# Designing a minibinder for a PPOX class F420-dependent enzyme

The target is a bacterial PPOX class F420-dependent enzyme.

Target sequence: MGTNQRNLVRMSAAEVEAYLAVHRAATMATLCPDGLIHQVAMYFAWFDGAVHMLSKAKAQKVANLRRDSRCSIHVESGERYEELAGVNLAGRAELFDDEEMLWRIGKKMNERQQGTAWHESRRAGVAAALRNRVGICVRPERIVSWDHSKLPQRSDPAG

Starting binder: SKEEIEEIEDKIVDLNKKFAKAKILGKEISEEDIKEAANLLIEWGKKTFKDPEELKDYLKHLDLTPQGVINYYVNAAKLLDPEEILN

This is the structural model for those sequences.
């Protein structure tokens, strides 16, 4: 009888939170008008139970999301089979250009990318980066996860 | 004015991309570009902060050494889309 090893590698909700909190880059998939898939690398910050991103307002991904908000976000790591880990989220993107919300995302992403708390001296660079941007918020409707470090480890006798 | 601040911010983004690209490609960043980058941060602050004490605090916390300016711009570039850096 086989066993379902997918259950063995699935992350708990807390583990998904921790995984997304330490990763900074994802692939986002959106739907083109002709039905083909557009994929692009994006930086992101995970907070408030959602993936947050900033995008140039005139980018293809933004045009796609304005027409059809469905998207997929994929984060993964590892090279060896036993090290593979990742999270895939499917959901619908909410777009916004409200200054207060853009700044909240910008500050969070800045802190996440630099590893240090926000300071007002950083304001010029973030203000410049926020120009002509839209914010993207994706709350997961479906999550698939895997962490192969959860697989049984073979015992290796000392010697 | 708003137009003046926006012009400065456009130049800051251009240098964000230039500095990030130079780091990716292992190229040197010119002293002229570093000086311009530093001046843009100073001018942005002067045009943005109406309260002299706020401006003083902002400038005090800027590291305007050549390496400090490079680090500032490279870190700010991490907010841009990854594909923007090489295009």
């Amino acid at each position: 009888m086989g066993t379902n090893q997918r259950n063995l590698v699935r992350m708990s909700a807390a583990e998904v939170e921790a995984y997304l909190a330490v990763h900074r880059a994802a692939t986002m998939a959106t739907l083109c008008p002709d039905g083909l898939i557009h994929q692009v690398a994006m930086y992101f910050a995970w907070f408030d139970g959602a993936v947050h991103m900033l995008s140039k307002a005139k980018a293809q991904k933004v045009a796609n999301l304005r027409r059809d908000s469905r998207c997929s976000i994929h984060v993964e790591s590892g090279e060896r089979y036993e090290e593979l880990a990742g999270v895939n989220l499917a959901g619908r993107a909410e777009l916004f250009d409200d200054e207060e919300m853009l700044w909240r995302i910008g500050k969070k992403m800045n802190e996440r990318q630099q590893g240090t708390a926000w300071h007002e001296s950083r304001r010029a660079g973030v203000a410049a980066a926020l120009r002509n941007r839209v914010g993207i918020c994706v709350r997961p409707e479906r999550i698939v996860s895997w962490d192969h470090s959860k697989l049984p480890q073979r015992s290796d006798p000392a010697g | 004015s708003k137009e003046e601040i926006e012009e400065i911010e456009d130049k800051i983004v251009d240098l964000n991309k230039k500095f990030a690209k130079a780091k990716i490609l292992g190229k040197e960043i010119s002293e002229e570009d570093i000086k311009e980058a530093a001046n843009l941060l100073i001018e942005w602050g002067k045009k943005t902060f109406k309260d002299p004490e706020e401006l003083k605090d902002y400038l005090k916390h800027l590291d305007l050494t050549p390496q400090g300016v490079i680090n500032y711009y490279v870190n700010a570039a991490k907010l841009l889309d990854p594909e923007e850096i090489l295009n």

Every structure and binding outcome described here is computed rather than measured.

## Ile12→Met and Val13→Ala

Would these first-helix substitutions be a step backward for the starting binder?

Result: No, a predicted step forward, and this variant becomes the current lead. Both old side chains rest on the target's Ala128. Ala13 keeps that contact while Met12 reaches the target's Ala124, which may spread the nonpolar packing better along this alanine-rich helix.

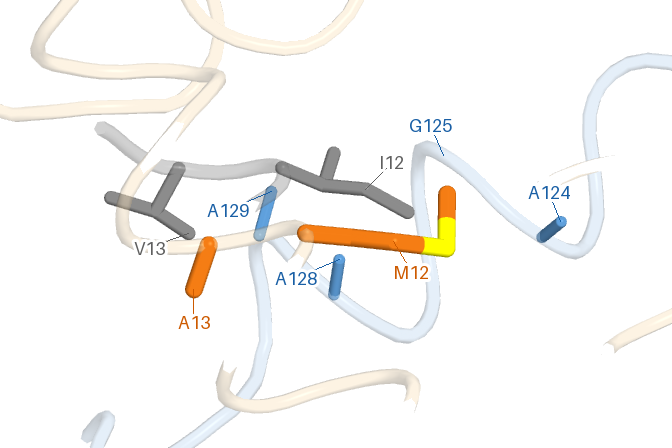
Ile12→Met and Val13→Ala near the target's Ala124 and Ala128, with old side chains gray, new ones orange and target residues blue. These views use one predicted model apiece and draw its polar contacts as dashes; the text follows the consensus of the predictions, so the two can differ.

## Glu6→Arg, Tyr72→Leu and Glu84→Gln

How would binding shift if the current lead took on these substitutions?

Result: It would likely weaken sharply. In the binder's fourth helix, Tyr72 hydrogen-bonds to the backbone of the target's Ser121 and Gly125; leucine has no hydroxyl and only grazes them. Arg6 turns a salt bridge with the target's Arg131 into a meeting of like charges, and neutral Gln84 gives up the bridge to its Arg133. All three could contribute.

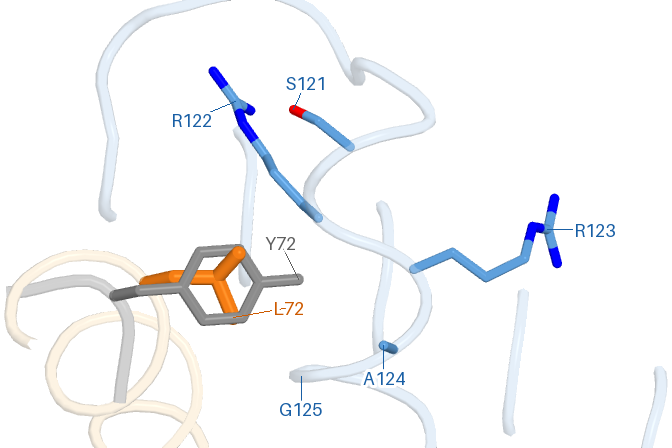
Tyr72→Leu beside the target's Ser121, Arg122 and Gly125.

## Glu6→Asp and Leu79→Ala

Is this version a better binder than the current lead?

Result: No, it is predicted to be poorer. Asp6 preserves the salt bridge to the target's Arg131, so suspicion falls on the binder's terminal loop. There Leu79 nestles against the target's Met109, Val126 and Ala129, whereas the short alanine meets only Gln113.

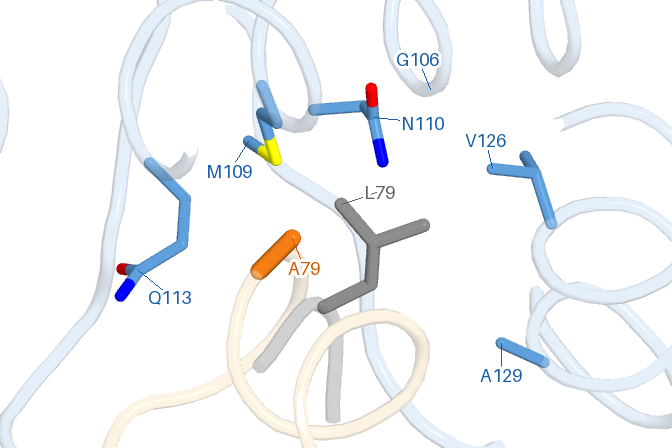
Leu79→Ala with the target's Met109, Gln113, Val126 and Ala129.

## Leu41→Met, Leu80→Lys and Glu84→Phe

Would these substitutions set the binder back?

Result: Yes, predicted binding worsens greatly. In the terminal loop, Lys80 keeps leucine's contact with the target's Ala129 but brings a positive charge beside its Arg133, while Phe84 forfeits the salt bridge to that arginine. This looks like an electrostatic mismatch. Met41, in the second helix, loses only a marginal contact.

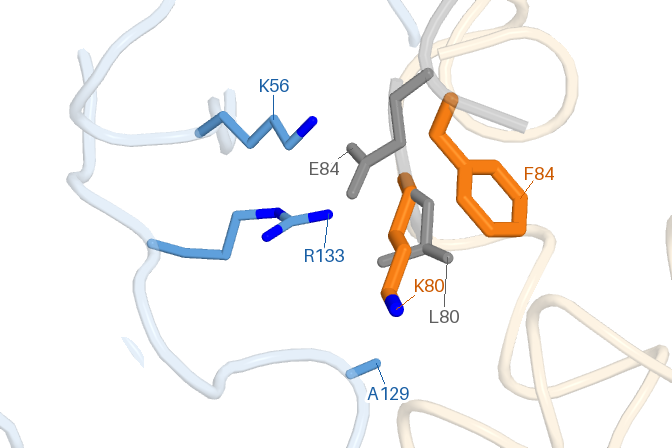
Leu80→Lys and Glu84→Phe near the target's Lys56, Ala129 and Arg133.

## Leu41→Trp, Leu80→Met and Glu84→Pro

How would binding respond to these residues at the same positions?

Result: It would likely weaken. Met80 extends from the target's Ala129 to its Leu54, Leu130 and Arg133, while Trp41 only brushes the surface. However, Pro84 cannot pair with Arg133, and the binder's Asp81 loses its salt bridge to the target's Lys61. The lost charge pairs may outweigh the added packing.

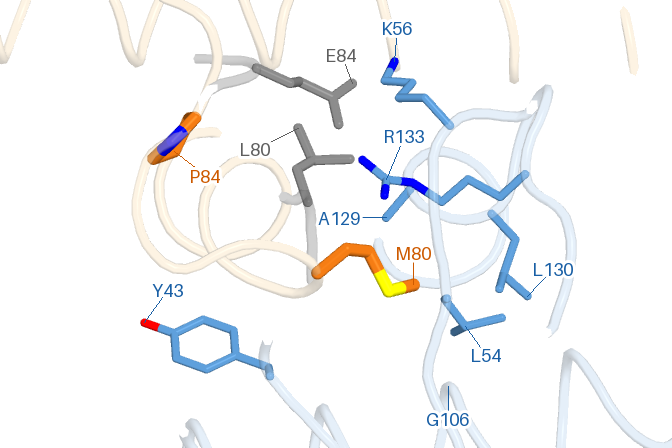
Leu80→Met and Glu84→Pro with the target's Leu54, Ala129, Leu130 and Arg133.

## Ala13→Met and Glu84→Thr

Does this pair make a better binder than the current lead?

Result: No, the prediction is for a poorer one. Met13 shifts from the target's Ala128 to its Ala129. Thr84, short and uncharged, scarcely reaches the target's Arg133, and the missing salt bridge is a plausible cause.

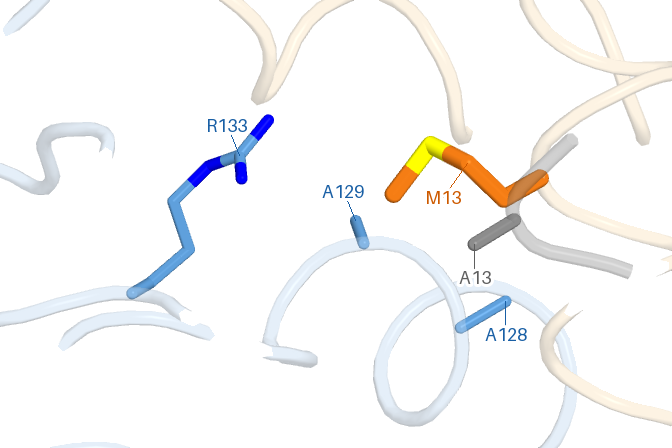
Ala13→Met beside the target's Ala128, Ala129 and Arg133.

## Glu9→Gln, Met12→Arg and Tyr72→Gln

Would these substitutions be a step backward?

Result: Yes, a large one in the prediction. Gln72 loses both of tyrosine's hydrogen bonds and its packing on the target's Arg122 and Gly125, suggesting that polarity alone cannot replace the ring. Arg12 moves from the target's Ala124 to Ala128, placing a charge against a nonpolar patch. Gln9 gains a backbone hydrogen bond with the target's Arg131, apparently too little to compensate.

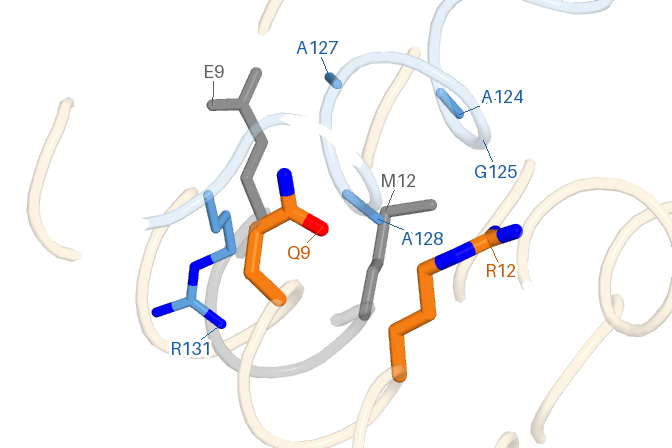
Glu9→Gln and Met12→Arg with the target's Ala124, Ala128 and Arg131.

## Asn16→Gln and Leu80→Phe

How would binding shift with these two substitutions?

Result: It would probably strengthen, and both are carried into the current lead. In the first helix, Asn16 only skims the target, but the longer glutamine hydrogen-bonds to the backbone of its Gly125. Phe80 retains leucine's contact with the target's Ala129 and adds Arg133, whose side chain can lie favorably against an aromatic ring. Either or both may account for the gain.

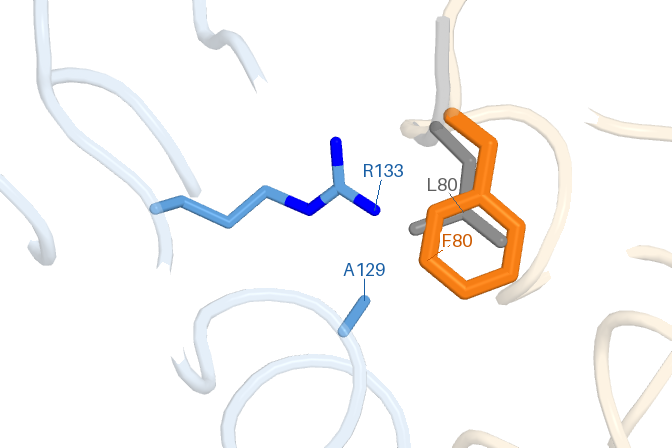
Leu80→Phe beside the target's Ala129 and Arg133.

## Asp10→Ala, Lys27→Glu and Lys46→Glu

Is this variant a better binder than the current lead?

Result: Yes, it is predicted to be better, and it becomes the current lead. The contacts do not readily explain why. Ala10 surrenders a salt bridge to the target's Arg131, as does the binder's Glu6, and positions 27 (a loop) and 46 (second helix) have no lasting target contact before or after. Elsewhere, the binder's Asp57 and Asn75 gain hydrogen bonds with the target's His119 and Gln113, respectively. A more negative overall charge might also suit this arginine-rich site.

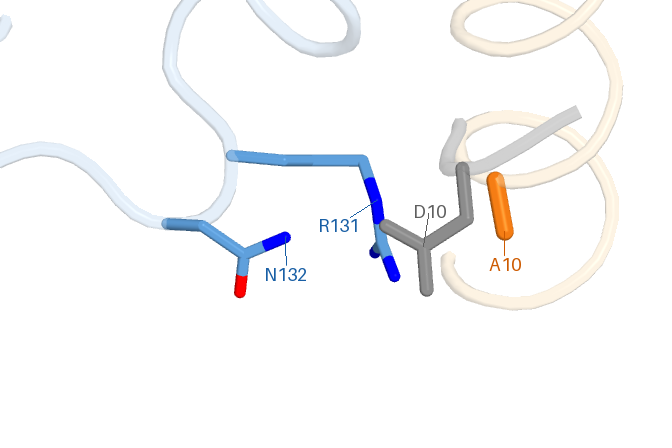
Asp10→Ala near the target's Arg131 and Asn132.

## Trp44→Ile, Asp57→Ser and Pro82→Val

Would the binder lose ground with these substitutions?

Result: Yes, modelled binding worsens greatly. In the terminal loop, Pro82 sits against the target's Ala41, Met42 and Tyr43; valine holds none of these contacts, perhaps because proline's rigid ring shapes the loop. In the second helix, Ile44 keeps the target's Ala124 but loses the Arg123 contact that tryptophan makes. Ser57, in the third helix, drops the hydrogen bond to the target's His119.

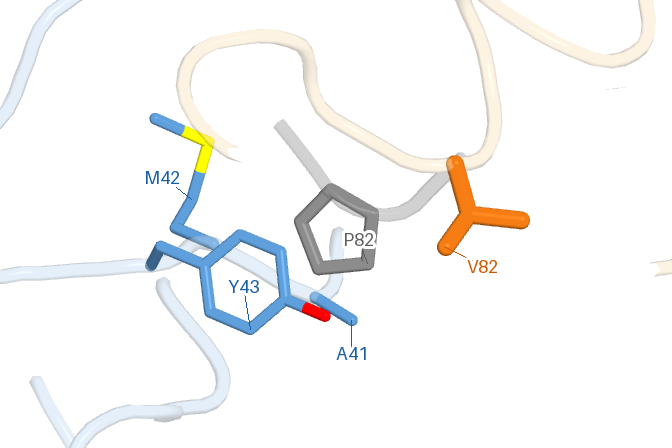
Pro82→Val with the target's Ala41, Met42 and Tyr43.

## Asp57→Leu and Phe80→Val

What would happen to binding with this pair?

Result: It would likely weaken. In the current lead, Phe80 now lies among the target's Leu54, Gly106, Met109, Ala129, Leu130 and Arg133, and forms a backbone-to-backbone hydrogen bond with its Tyr43. Valine hardly touches this largely nonpolar pocket and seems too small for it. Leu57 also loses the hydrogen bond to the target's His119.

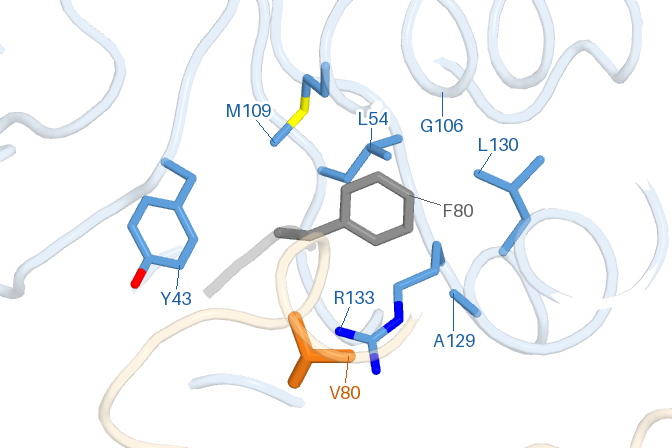
Phe80→Val with the target's Tyr43, Leu54, Met109, Leu130 and Arg133.

## Leu62→Phe and Ala76→Val

Do these substitutions make a better binder than the current lead?

Result: No, a poorer one is expected. Both add packing: Phe62, in a loop, settles onto the target's Ser121, and Val76, in the fourth helix, touches its Val126 as well as Gly125. Yet the binder's Asp57 and Asn75 lose their hydrogen bonds, so the added bulk may disturb a close fit.

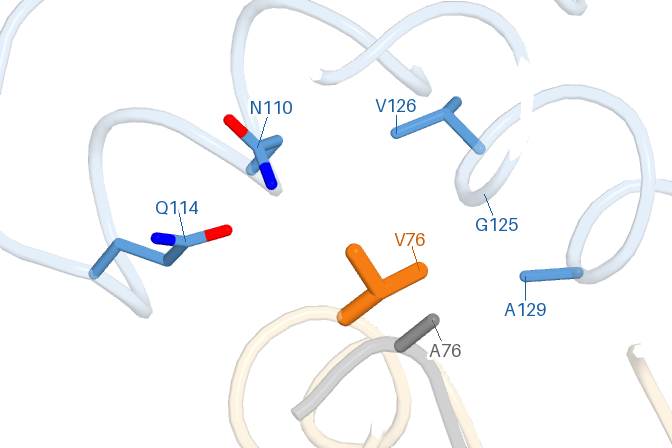
Ala76→Val beside the target's Gly125 and Val126.

## Glu9→Pro, Ala13→Glu and Trp44→Arg

Would these substitutions be a step backward?

Result: Yes, predicted binding falls steeply. Glu13 trades packing on the target's Ala128 for salt bridges with its Arg131 and Arg133. Pro9, however, loses the target's Ala127 and may distort the binder's first helix, since proline lacks a backbone NH. Arg44, like isoleucine before it, loses tryptophan's contact with the target's Arg123.

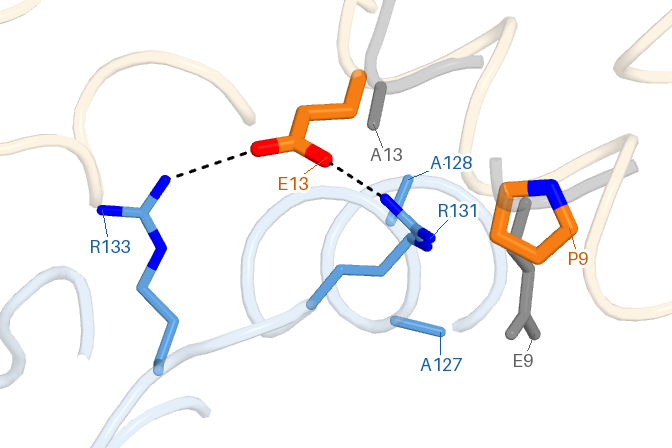
Glu9→Pro and Ala13→Glu with the target's Ala127, Ala128, Arg131 and Arg133.

## Tyr58→Phe, Asn75→His and Asp81→Glu

How would binding shift with these substitutions?

Result: It would probably not shift, so the current lead stays. Phe58, in the third helix, packs on the target's Ser121 as tyrosine does. His75, in the fourth, keeps the hydrogen bond with the target's Gln113 and adds one to Gln114. The loop's Glu81 retains the salt bridge to the target's Lys61 and also reaches its Lys56 backbone and Arg133. Losing the bond between the binder's Asp57 and the target's His119 may offset these additions.

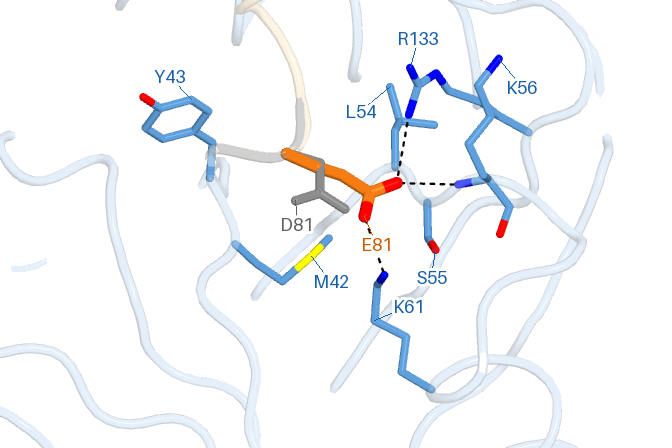
Asp81→Glu with the target's Met42, Lys56, Lys61 and Arg133.

## Ala10→Asp, Ala13→Met and Glu53→Lys

Is this version a better binder than the current lead?

Result: No, they are predicted to be on par, and the lead is unchanged. Asp10 restores its salt bridge to the target's Arg131, Met13 moves from the target's Ala128 to that arginine, and Lys53, in the third helix, stays out of contact. Met13 appears tolerable here, hinting that Thr84 was the problem in their earlier pairing.

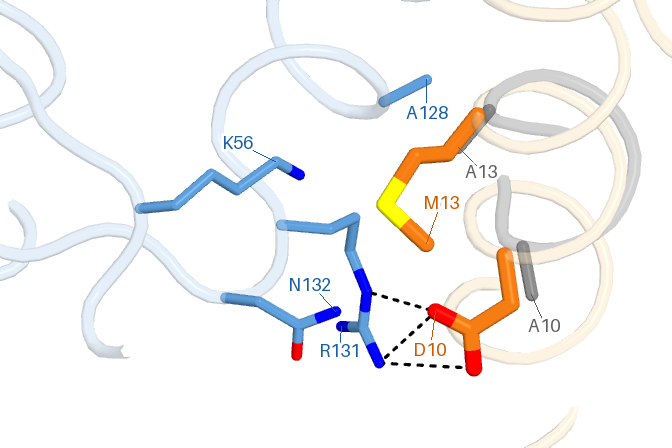
Ala13→Met and Ala10→Asp near the target's Ala128 and Arg131.

## The final design

The best design overall carries Asp10→Ala, Ile12→Met, Val13→Ala, Asn16→Gln, Lys27→Glu, Lys46→Glu and Leu80→Phe. It is predicted to bind far better than the starting binder, with a confidently modelled interface.

Final sequence: SKEEIEEIEAKMADLQKKFAKAKILGEEISEEDIKEAANLLIEWGEKTFKDPEELKDYLKHLDLTPQGVINYYVNAAKLFDPEEILN

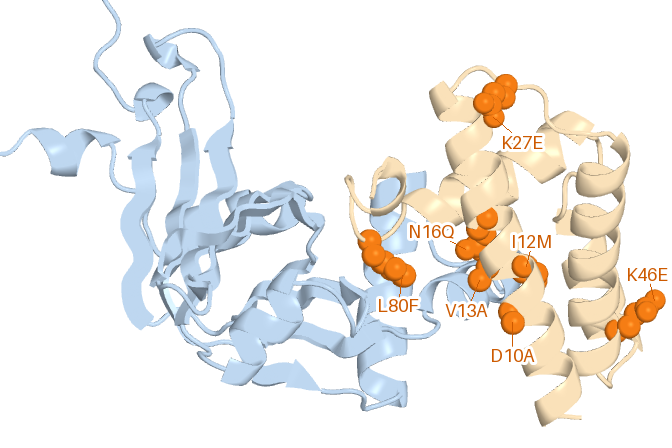
The final complex, with the target pale blue, the binder pale orange and side chains that differ from the start as orange spheres.

## What this target wants from a binder

Because substitutions came in groups, each position's role is an inference. In the binder's terminal loop, the predictions favor a sizeable nonpolar residue at 79, phenylalanine in the pocket at 80, proline at 82, and acids at 81 and 84 facing the target's Lys61 and Arg133.

Along the target's helix from Ser121 to Ala129, they favor the binder's aromatic Tyr72 and Trp44, nonpolar Met12, compact Ala76, and Gln16 reaching the backbone. Alanine suffices at binder position 13, and Asp57 offers a hydrogen bond to the target's His119. Salt bridges to the target's Arg131 appear optional.

The predictions discourage positive charges near the target's arginines, small side chains at binder positions 79 and 80, loss of the acid at 84, proline within the first helix, and added bulk at 62 and 76 together.